# Antibody substitutions at an arginine-bearing site on a monooxygenase

An arginine projects from a helix of the target, an antibiotic biosynthesis monooxygenase from Comamonadaceae, near a nonpolar patch of methionine, phenylalanine and valines. The binder is an antibody Fv designed against this surface.

Target sequence: MSLESTIKKLALITGKPHGGQALREALQTLETKTRNEPGCQAFTFFQALSNPDAFALVETFSNQAALDLHMREPHTQAFFALQLVADVQVVGIVG

Starting design: VH: EVQLVESGGGLVQPGGSLRLSCAASGFTFSDYEMSWVRQAPGKGPEWVANIYDDGSEIHYVDSVKGRFTISRDNAKNSLYLQMNSLRAEDTAVYYCARLGYMFSEDHYWGQGTLVTVSS VL: DIQMTQSPSSLSASVGDRVTVTCRASEFIFLGLNWYQQKPGKAPKVLIYAAKNLKSGVPSRFSGSGSGTDFTLTISSLQPEDFATYYCQQSFGYTFTFGQGTKLEIK

Computed backbone of the complex, before any changes:
């Protein structure tokens, strides 16, 4: 039995100027709906203290297929379609 | 290490059939969607087909629909491409690939197997 | 299918030059774009994933930018090993379509 199938990611998300409040609300909706996905084990946004337009996402999915399905979910696609994000940086997590 | 090893390529006449196989190792095969990508001589890669981890969704490039069938056997860590009604324009090196979706960093390609469709 | 159009189809450049290659998607793909390098006789190798993230082990002279439909690959100071063909590939849709390529040749 291998635990390496679990996918843990950190994403750094920067909102577009003047879109920070809309981004925060959209991220709350995405967080809530994503946590209902059977393959989602953790999905939490954090807001930077010194830059309210900057967020981190810590996420855990049961395997790669679960993460891929999450990216294709209607709620995730609806979030992308809002075009509120200026930048996303994916950073690997150990542990 | 991740390895993808294709086999089954060769010379075949137009209208003929060929079955490609890909043996996967070094990762949990059943956790990943898989693709076939081909590259004709002097041309860029062309994605051919994709199959989800459990086989529940399958997608093809339009030019091969109805002629090619992608399948997988998760118990054998194997990916397949059944190619029927072959045409000269299907001549290419065929790669087994694990292509990353969206933000995935990891992309793995096999060494490729040559399919030549010629009289 | 989402079509990917690269420009230019080829270019000649000298070692040390700054070069750019563009890629346009026929529809919105957010950041779901990868850049590949391919040398003769080899499978394509990913350089940049998710539009701008450098794959581990890829030199920092490579960078990517863009989102939505318009994307750019930049090599800031061309090295002899960078003469190759470059492809964009979308990873947003249900399919994984490639651009037609940009051949980078030594001047």
């Amino acid at each position: 039995m291998s635990l390496e199938s679990t996918i843990k990611k950190l994403a750094l998300i920067t909102g577009k100027p003047h879109g920070g409040q809309a981004l925060r609300e959209a991220l709350q909706t995405l967080e809530t709906k994503t946590r209902n996905e059977p393959g989602c084990q953790a999905f939490t946004f954090f807001q930077a203290l010194s830059n309210p337009d900057a967020f981190a996402l810590v996420e855990t999915f049961s395997n790669q297929a679960a993460l891929d399905l999450h990216m294709r979910e209607p709620h995730t696609q609806a979030f992308f379609a809002l075009q509120l994000v200026a930048d996303v940086q994916v950073v690997g997590i150990v542990g | 290490e991740v390895q993808l090893v294709e086999s089954g390529g060769g010379l075949v006449q137009p209208g003929g059939s060929l079955r490609l196989s890909c043996a996967a190792s070094g990762f949990t095969f059943s956790d990943y969607e898989m693709s076939w990508v081909r590259q004709a001589p002097g041309k860029g890669p062309e994605w051919v087909a994709n199959i989800y981890d459990d086989g529940s969704e399958i997608h093809y490039v339009d030019s091969v629909k109805g002629r090619f069938t992608i399948s997988r056997d998760n118990a054998k860590n194997s990916l397949y491409l059944q190619m029927n009604s072959l045409r000269a324009e299907d001549t290419a090196v065929y790669y087994c690939a694990r292509l990353g979706y969206m933000f995935s960093e990891d992309h793995y390609w096999g060494q490729g197997t040559l399919v030549t469709v010629s009289s | 299918d989402i079509q990917m159009t690269q420009s230019p189809s080829s270019l000649s450049a000298s070692v040390g030059d700054r070069v750019t290659v563009t890629c346009r998607a026929s529809e919105f793909i957010f950041l779901g774009l990868n850049w590949y390098q391919q040398k003769p006789g080899k499978a394509p190798k990913v350089l940049i994933y998710a539009a701008k993230n450098l794959k581990s082990g890829v030199p920092s002279r490579f960078s990517g930018s863009g989102s939505g439909t318009d994307f750019t690959l930049t090599i800031s100071s061309l090295q002899p090993e960078d003469f190759a063909t470059y492809y964009c590939q979308q990873s947003f849709g249900y399919t994984f379509t490639f651009g037609q390529g940009t051949k980078l040749e030594i001047k």

All structures and binding effects described here are computed, not measured. Numbering is sequential along each chain, and residues without a heavy-chain or light-chain label belong to the target. Each variant is built on and compared with the running best, initially the starting design.

## Variant 1

Heavy-chain aspartate 53 to serine alters a contact with target Ala65, and light-chain leucine 31 to asparagine alters one with Val88. The modelled interface deteriorates sharply. No reliable pose emerges, though a polar amide may be a poor neighbour for valine.

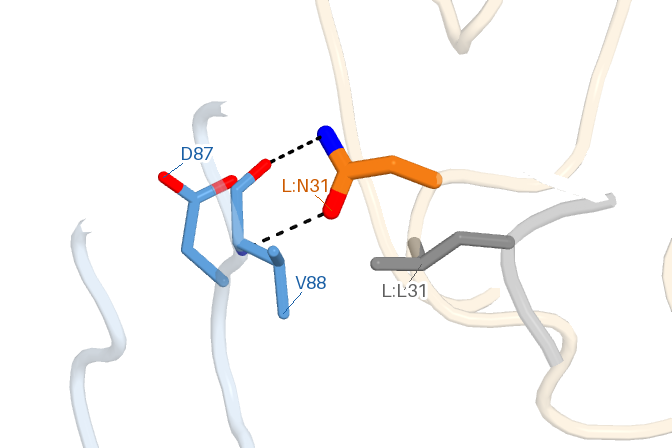
Light-chain leucine 31 (gray) to asparagine (orange), with target Asp87 and Val88 in blue. Throughout, dashed lines are the polar contacts of just the one model drawn; some don't hold up in repeat predictions, and the text doesn't count them.

## Variant 2

Heavy-chain aspartate 31 to tyrosine replaces a hydrogen-bond partner of target Asn63, while light-chain tyrosine 94 to leucine replaces a ring lying against Arg72. The pair is predicted to weaken binding greatly. The antibody cannot be placed with confidence, leaving the cause unresolved.

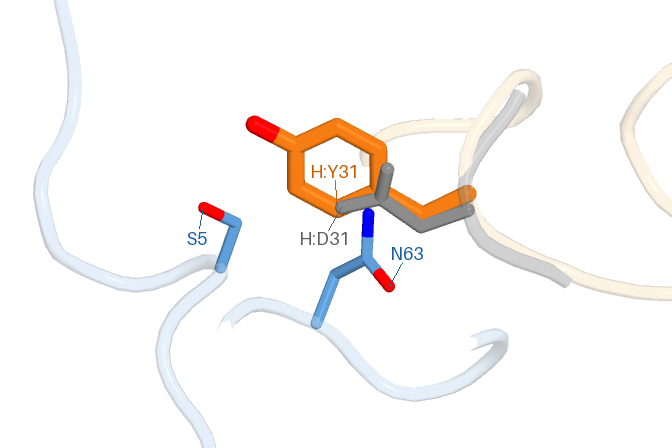
Heavy-chain aspartate 31 to tyrosine, overlaid on the earlier pose near target Ser5 and Asn63.

## Variant 3

Light-chain phenylalanine 28 to isoleucine accompanies light-chain lysine 52 to asparagine. The phenylalanine touches target Phe80 and Gln83, and the lysine forms a salt bridge with Asp87. These substitutions are expected to hurt badly. The new pose is uncertain, but losing either the ring or the charge could contribute.

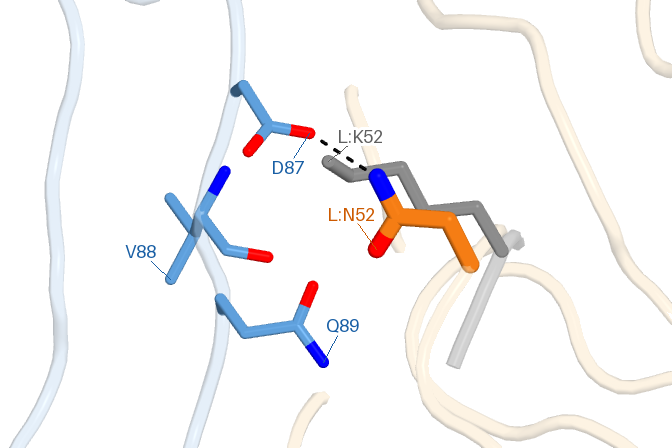
Light-chain lysine 52 to asparagine, beside target Asp87, Val88 and Gln89.

## Variant 4

Heavy-chain tyrosine 101 to aspartate replaces a ring spanning target Asp68, Met71 and Arg72. It comes with light-chain leucine 31 to asparagine, beside Val88, and light-chain asparagine 53 to arginine, at a position without steady contact. Predicted binding weakens severely, and no dependable pose results. Repulsion between the new aspartate and Asp68 is one possible cause.

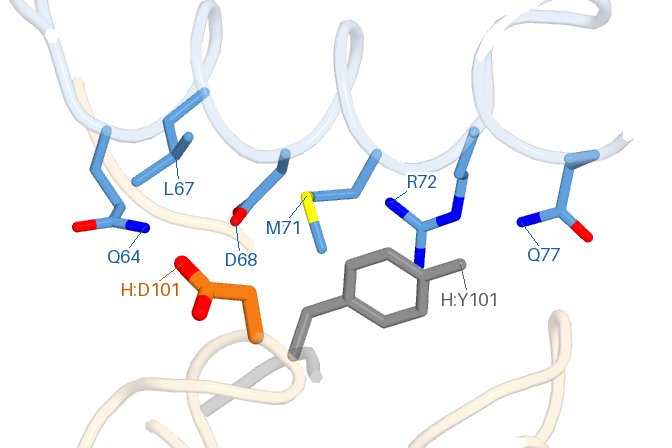
Heavy-chain tyrosine 101 to aspartate, overlaid on the earlier pose near target Asp68, Met71 and Arg72.

## Variant 5

The substitutions are heavy-chain aspartate 31 to asparagine, heavy-chain serine 104 to glutamine and light-chain phenylalanine 92 to valine. The old residues respectively hydrogen-bond to target Asn63, graze Gln64, and cover Gln77 and Phe80. The modelled interface deteriorates markedly.

The glutamine gains a hydrogen bond to Gln64, while the asparagine keeps a backbone bond to Ala65 but loses the bond to Asn63. The valine only brushes Gln77, and Phe80 also loses heavy-chain Met102 and light-chain Phe28. Uncovering Phe80 probably costs more than the new bond repays.

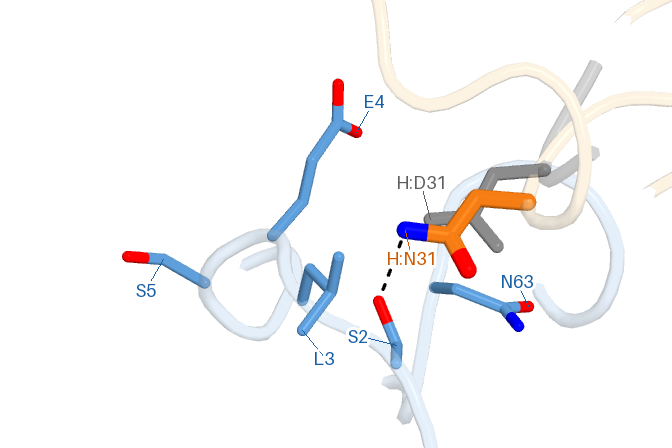
Heavy-chain aspartate 31 to asparagine, near target Glu4, Ser5 and Asn63.

## Variant 6

Heavy-chain phenylalanine 103 to proline replaces a ring resting on target Met71, Val88 and Val90. Light-chain phenylalanine 28 to tyrosine and light-chain phenylalanine 92 to proline change two partners of Phe80. Together they are expected to hurt considerably. No pose is trustworthy, but the prolines may both reduce nonpolar contact and distort their loops.

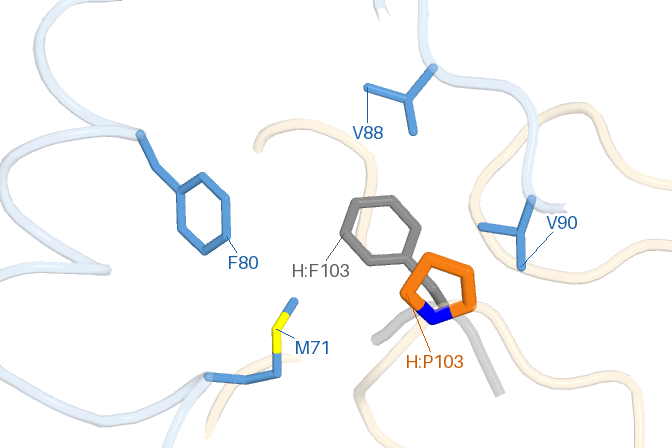
Heavy-chain phenylalanine 103 to proline, overlaid on the earlier pose near target Met71, Val88 and Val90.

## Variant 7

Heavy-chain methionine 102 to arginine, light-chain phenylalanine 28 to leucine and light-chain phenylalanine 30 to leucine all change neighbours of target Phe80. The methionine also meets Met71, and light-chain Phe30 reaches Val85 and Val88. Much weaker binding is predicted, with no settled pose. A charge and two smaller side chains plausibly fit this nonpolar patch poorly.

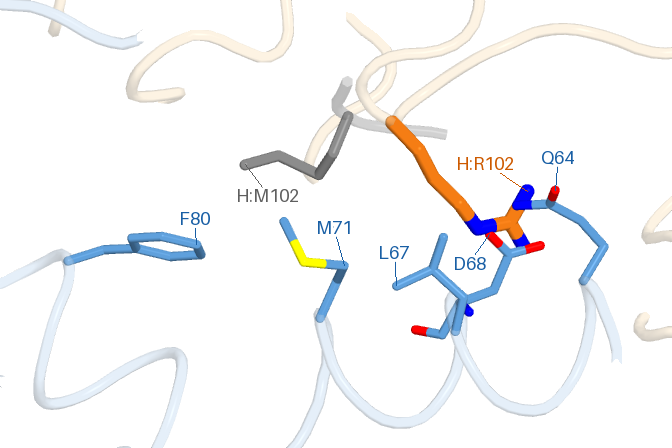
Heavy-chain methionine 102 to arginine, overlaid on the earlier pose near target Met71 and Phe80.

## Variant 8

Heavy-chain phenylalanine 103 to leucine changes the contact with target Met71, Val88 and Val90, while light-chain asparagine 53 to glutamine lengthens a residue with no steady partner. The modelled interface deteriorates substantially.

The leucine retains only Met71. The glutamine touches Val90 and hydrogen-bonds to its backbone, but heavy-chain Asp31 loses its bonds to Asn63 and Ala65. Leucine appears too small to bridge helix and strand.

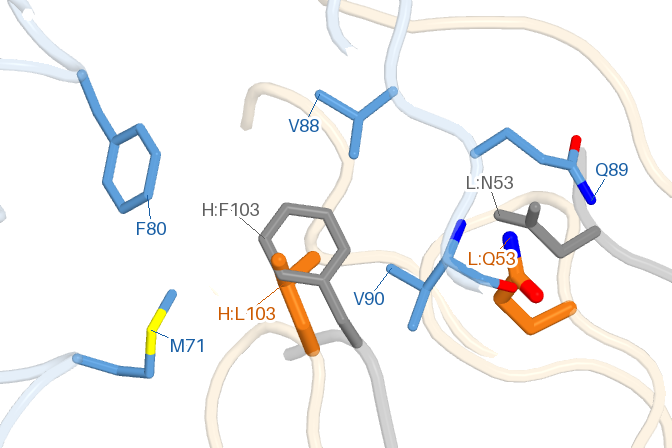
Heavy-chain phenylalanine 103 to leucine and light-chain asparagine 53 to glutamine, with target Met71, Val88 and Val90.

## Variant 9

Heavy-chain phenylalanine 103 to leucine recurs at target Met71, Val88 and Val90, now with heavy-chain serine 104 to leucine near Gln64 and light-chain phenylalanine 92 to glutamine at Gln77 and Phe80. The combination is predicted to weaken binding sharply. Its contacts cannot be assigned, although losing two aromatic rings is a likely burden.

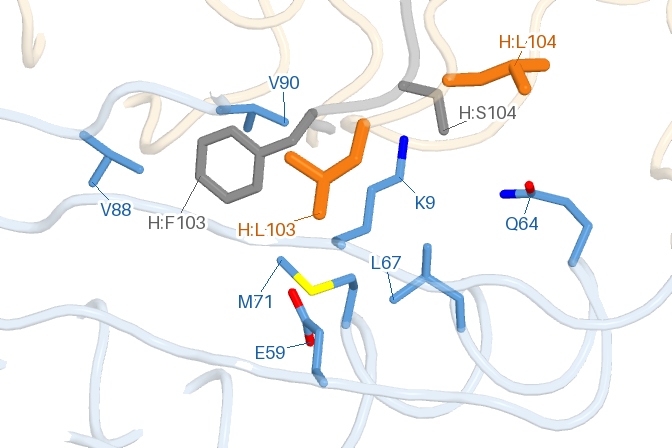
Heavy-chain phenylalanine 103 to leucine and serine 104 to leucine, near target Gln64, Met71 and Val90.

## Variant 10

Heavy-chain phenylalanine 103 to tyrosine adds a hydroxyl to the ring on target Met71, Val88 and Val90. Light-chain phenylalanine 92 to leucine replaces the ring on Gln77 and Phe80. Both are conservative, yet together they are expected to hurt greatly. The pose is unresolved; burying the hydroxyl or covering less of Phe80 might be responsible.

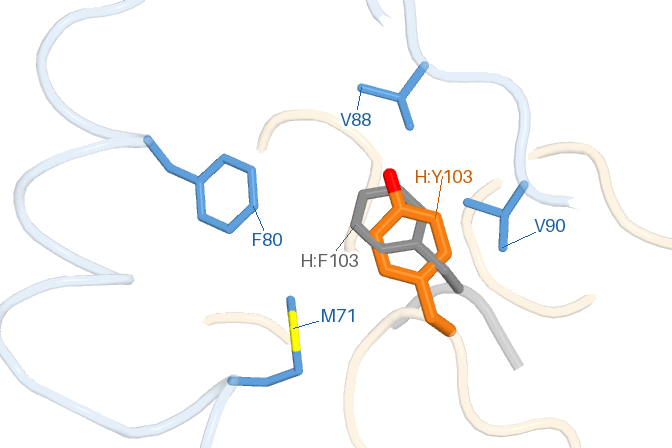
Heavy-chain phenylalanine 103 to tyrosine, among target Met71, Phe80, Val88 and Val90.

## Variant 11

Heavy-chain tyrosine 101 to isoleucine and light-chain tyrosine 94 to arginine replace two rings touching target Arg72, the first also touching Asp68 and Met71. The modelled interface improves, and both substitutions enter the running best.

The isoleucine keeps Asp68 and Met71, while the new arginine only grazes Arg72. These contacts do not explain the gain.

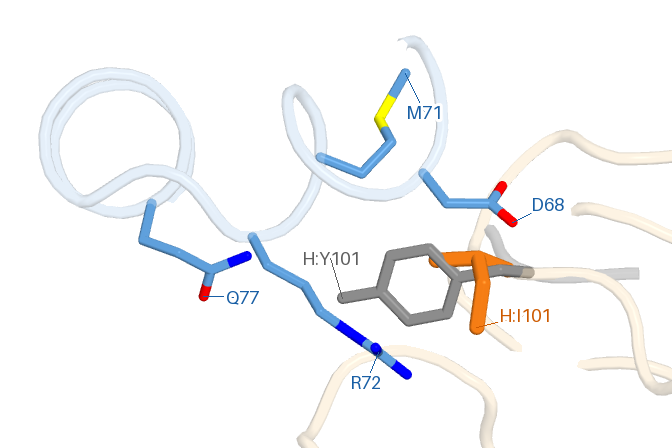
Heavy-chain tyrosine 101 to isoleucine, beside target Asp68, Met71 and Arg72.

## Variant 12

Heavy-chain tyrosine 32 to isoleucine, light-chain leucine 31 to phenylalanine and light-chain glycine 93 to lysine change residues touching target Gln64, Val88 and, faintly, Arg72, respectively. Predicted binding weakens greatly. Without a credible pose, crowding at Val88 and repulsion near Arg72 remain conjectures.

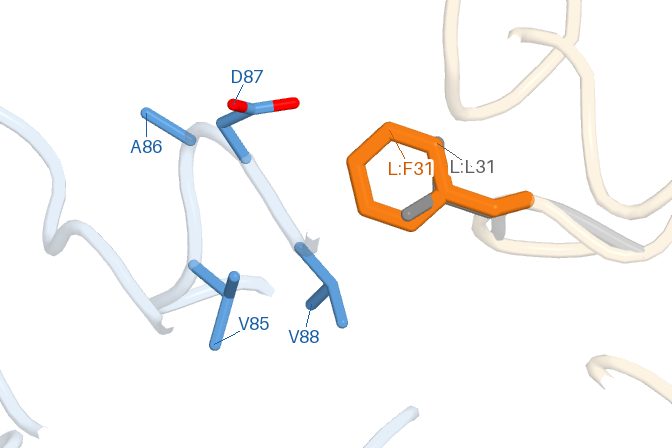
Light-chain leucine 31 to phenylalanine, overlaid on the earlier pose near target Val85 and Val88.

## Variant 13

Heavy-chain tyrosine 52 to isoleucine replaces a hydrogen-bond partner of target Arg72. Light-chain leucine 31 to valine shortens a neighbour of Val88, and light-chain phenylalanine 96 to aspartate replaces a ring skimming Arg72. The set is expected to hurt.

The aspartate forms a salt bridge with Arg72, and a few contacts appear elsewhere, but neither the isoleucine nor the valine touches the target steadily. The losses seem to outweigh the gains.

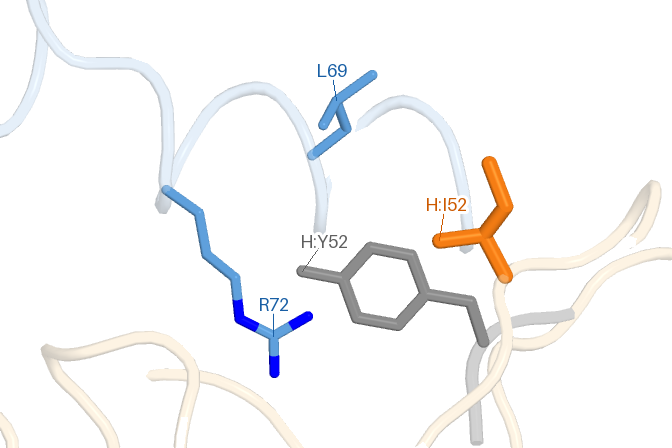
Heavy-chain tyrosine 52 to isoleucine, near target Leu69 and Arg72.

## Variant 14

Three heavy-chain substitutions come together: aspartate 53 to asparagine at target Ala65, isoleucine 101 to tyrosine at Asp68 and Met71, and histidine 107 to serine, where there is no steady contact. They are predicted to strengthen binding and pass into the running best.

The restored tyrosine lies against Arg72 and now hydrogen-bonds to it, while heavy-chain Tyr52 trades Arg72 for the Ala65 backbone. The asparagine keeps Ala65, the serine stays out of contact, and heavy-chain Asp31 loses its bond to Asn63. The rearrangement around Arg72 may underlie the gain, but no single substitution can be credited.

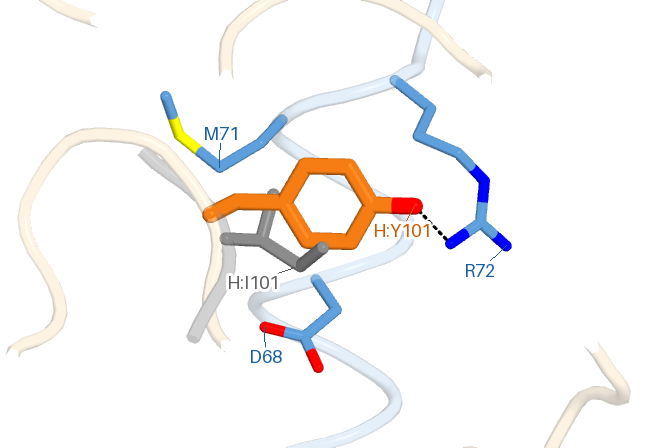
Heavy-chain isoleucine 101 to tyrosine, with target Asp68, Met71 and Arg72.

## Variant 15

Heavy-chain glutamate 57 to tyrosine and light-chain lysine 52 to asparagine replace salt-bridge partners of target Arg72 and Asp87, respectively. Heavy-chain tyrosine 101 to aspartate replaces the ring across Asp68, Met71 and Arg72. The modelled interface deteriorates steeply.

Both bridges disappear, the new tyrosine touches Leu69, and the aspartate sits close to Asp68. Poorer charge matching is the likely reason.

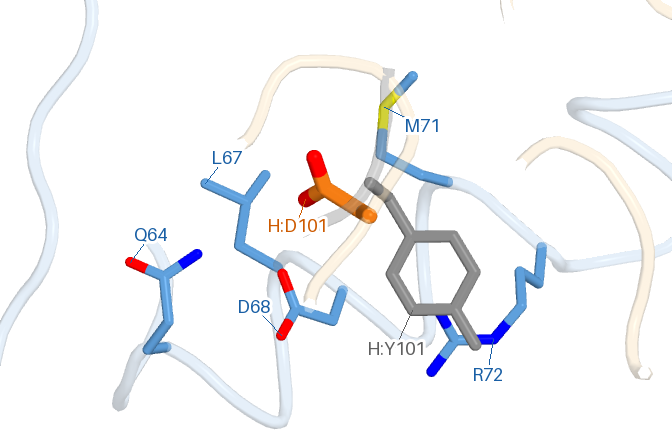
Heavy-chain tyrosine 101 to aspartate, near target Asp68, Met71 and Arg72.

## The resulting design

Variant 14 is the overall best, with a confidently modelled interface that improves greatly on the start. Its net substitutions are heavy-chain aspartate 53 to asparagine, heavy-chain histidine 107 to serine and light-chain tyrosine 94 to arginine.

Final design: VH: EVQLVESGGGLVQPGGSLRLSCAASGFTFSDYEMSWVRQAPGKGPEWVANIYNDGSEIHYVDSVKGRFTISRDNAKNSLYLQMNSLRAEDTAVYYCARLGYMFSEDSYWGQGTLVTVSS VL: DIQMTQSPSSLSASVGDRVTVTCRASEFIFLGLNWYQQKPGKAPKVLIYAAKNLKSGVPSRFSGSGSGTDFTLTISSLQPEDFATYYCQQSFGRTFTFGQGTKLEIK

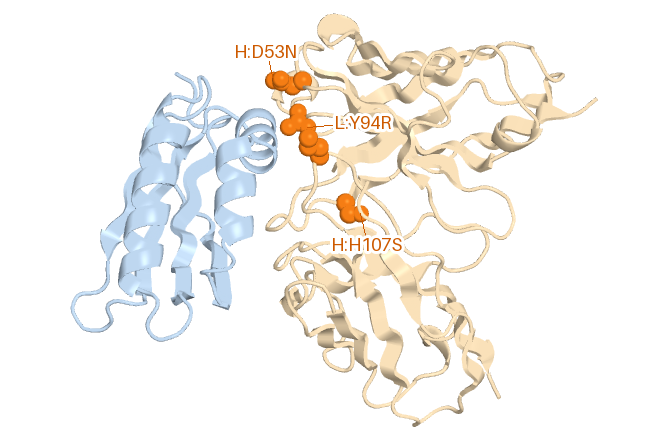
The final complex, with the target pale blue, the binder pale orange and side chains differing from the start as orange spheres.

The predictions favor large nonpolar side chains over target Met71, Phe80, Val88 and Val90, supplied by heavy-chain Met102 and Phe103 and light-chain Phe28, Phe30 and Phe92. At Arg72 they favor the acidic heavy-chain Glu33 and Glu57, plus an uncharged, bulky residue at heavy-chain position 101, where tyrosine can add a hydrogen bond. Light-chain Lys52 complements Asp87. Light-chain Arg94 is accommodated near Arg72 despite the like charge, for unclear reasons.

Because every variant combines substitutions, these preferences are inferences. On that basis, the predictions favor keeping both salt-bridge sites and avoiding an acid at heavy-chain position 101, as well as smaller or more polar side chains over the nonpolar patch.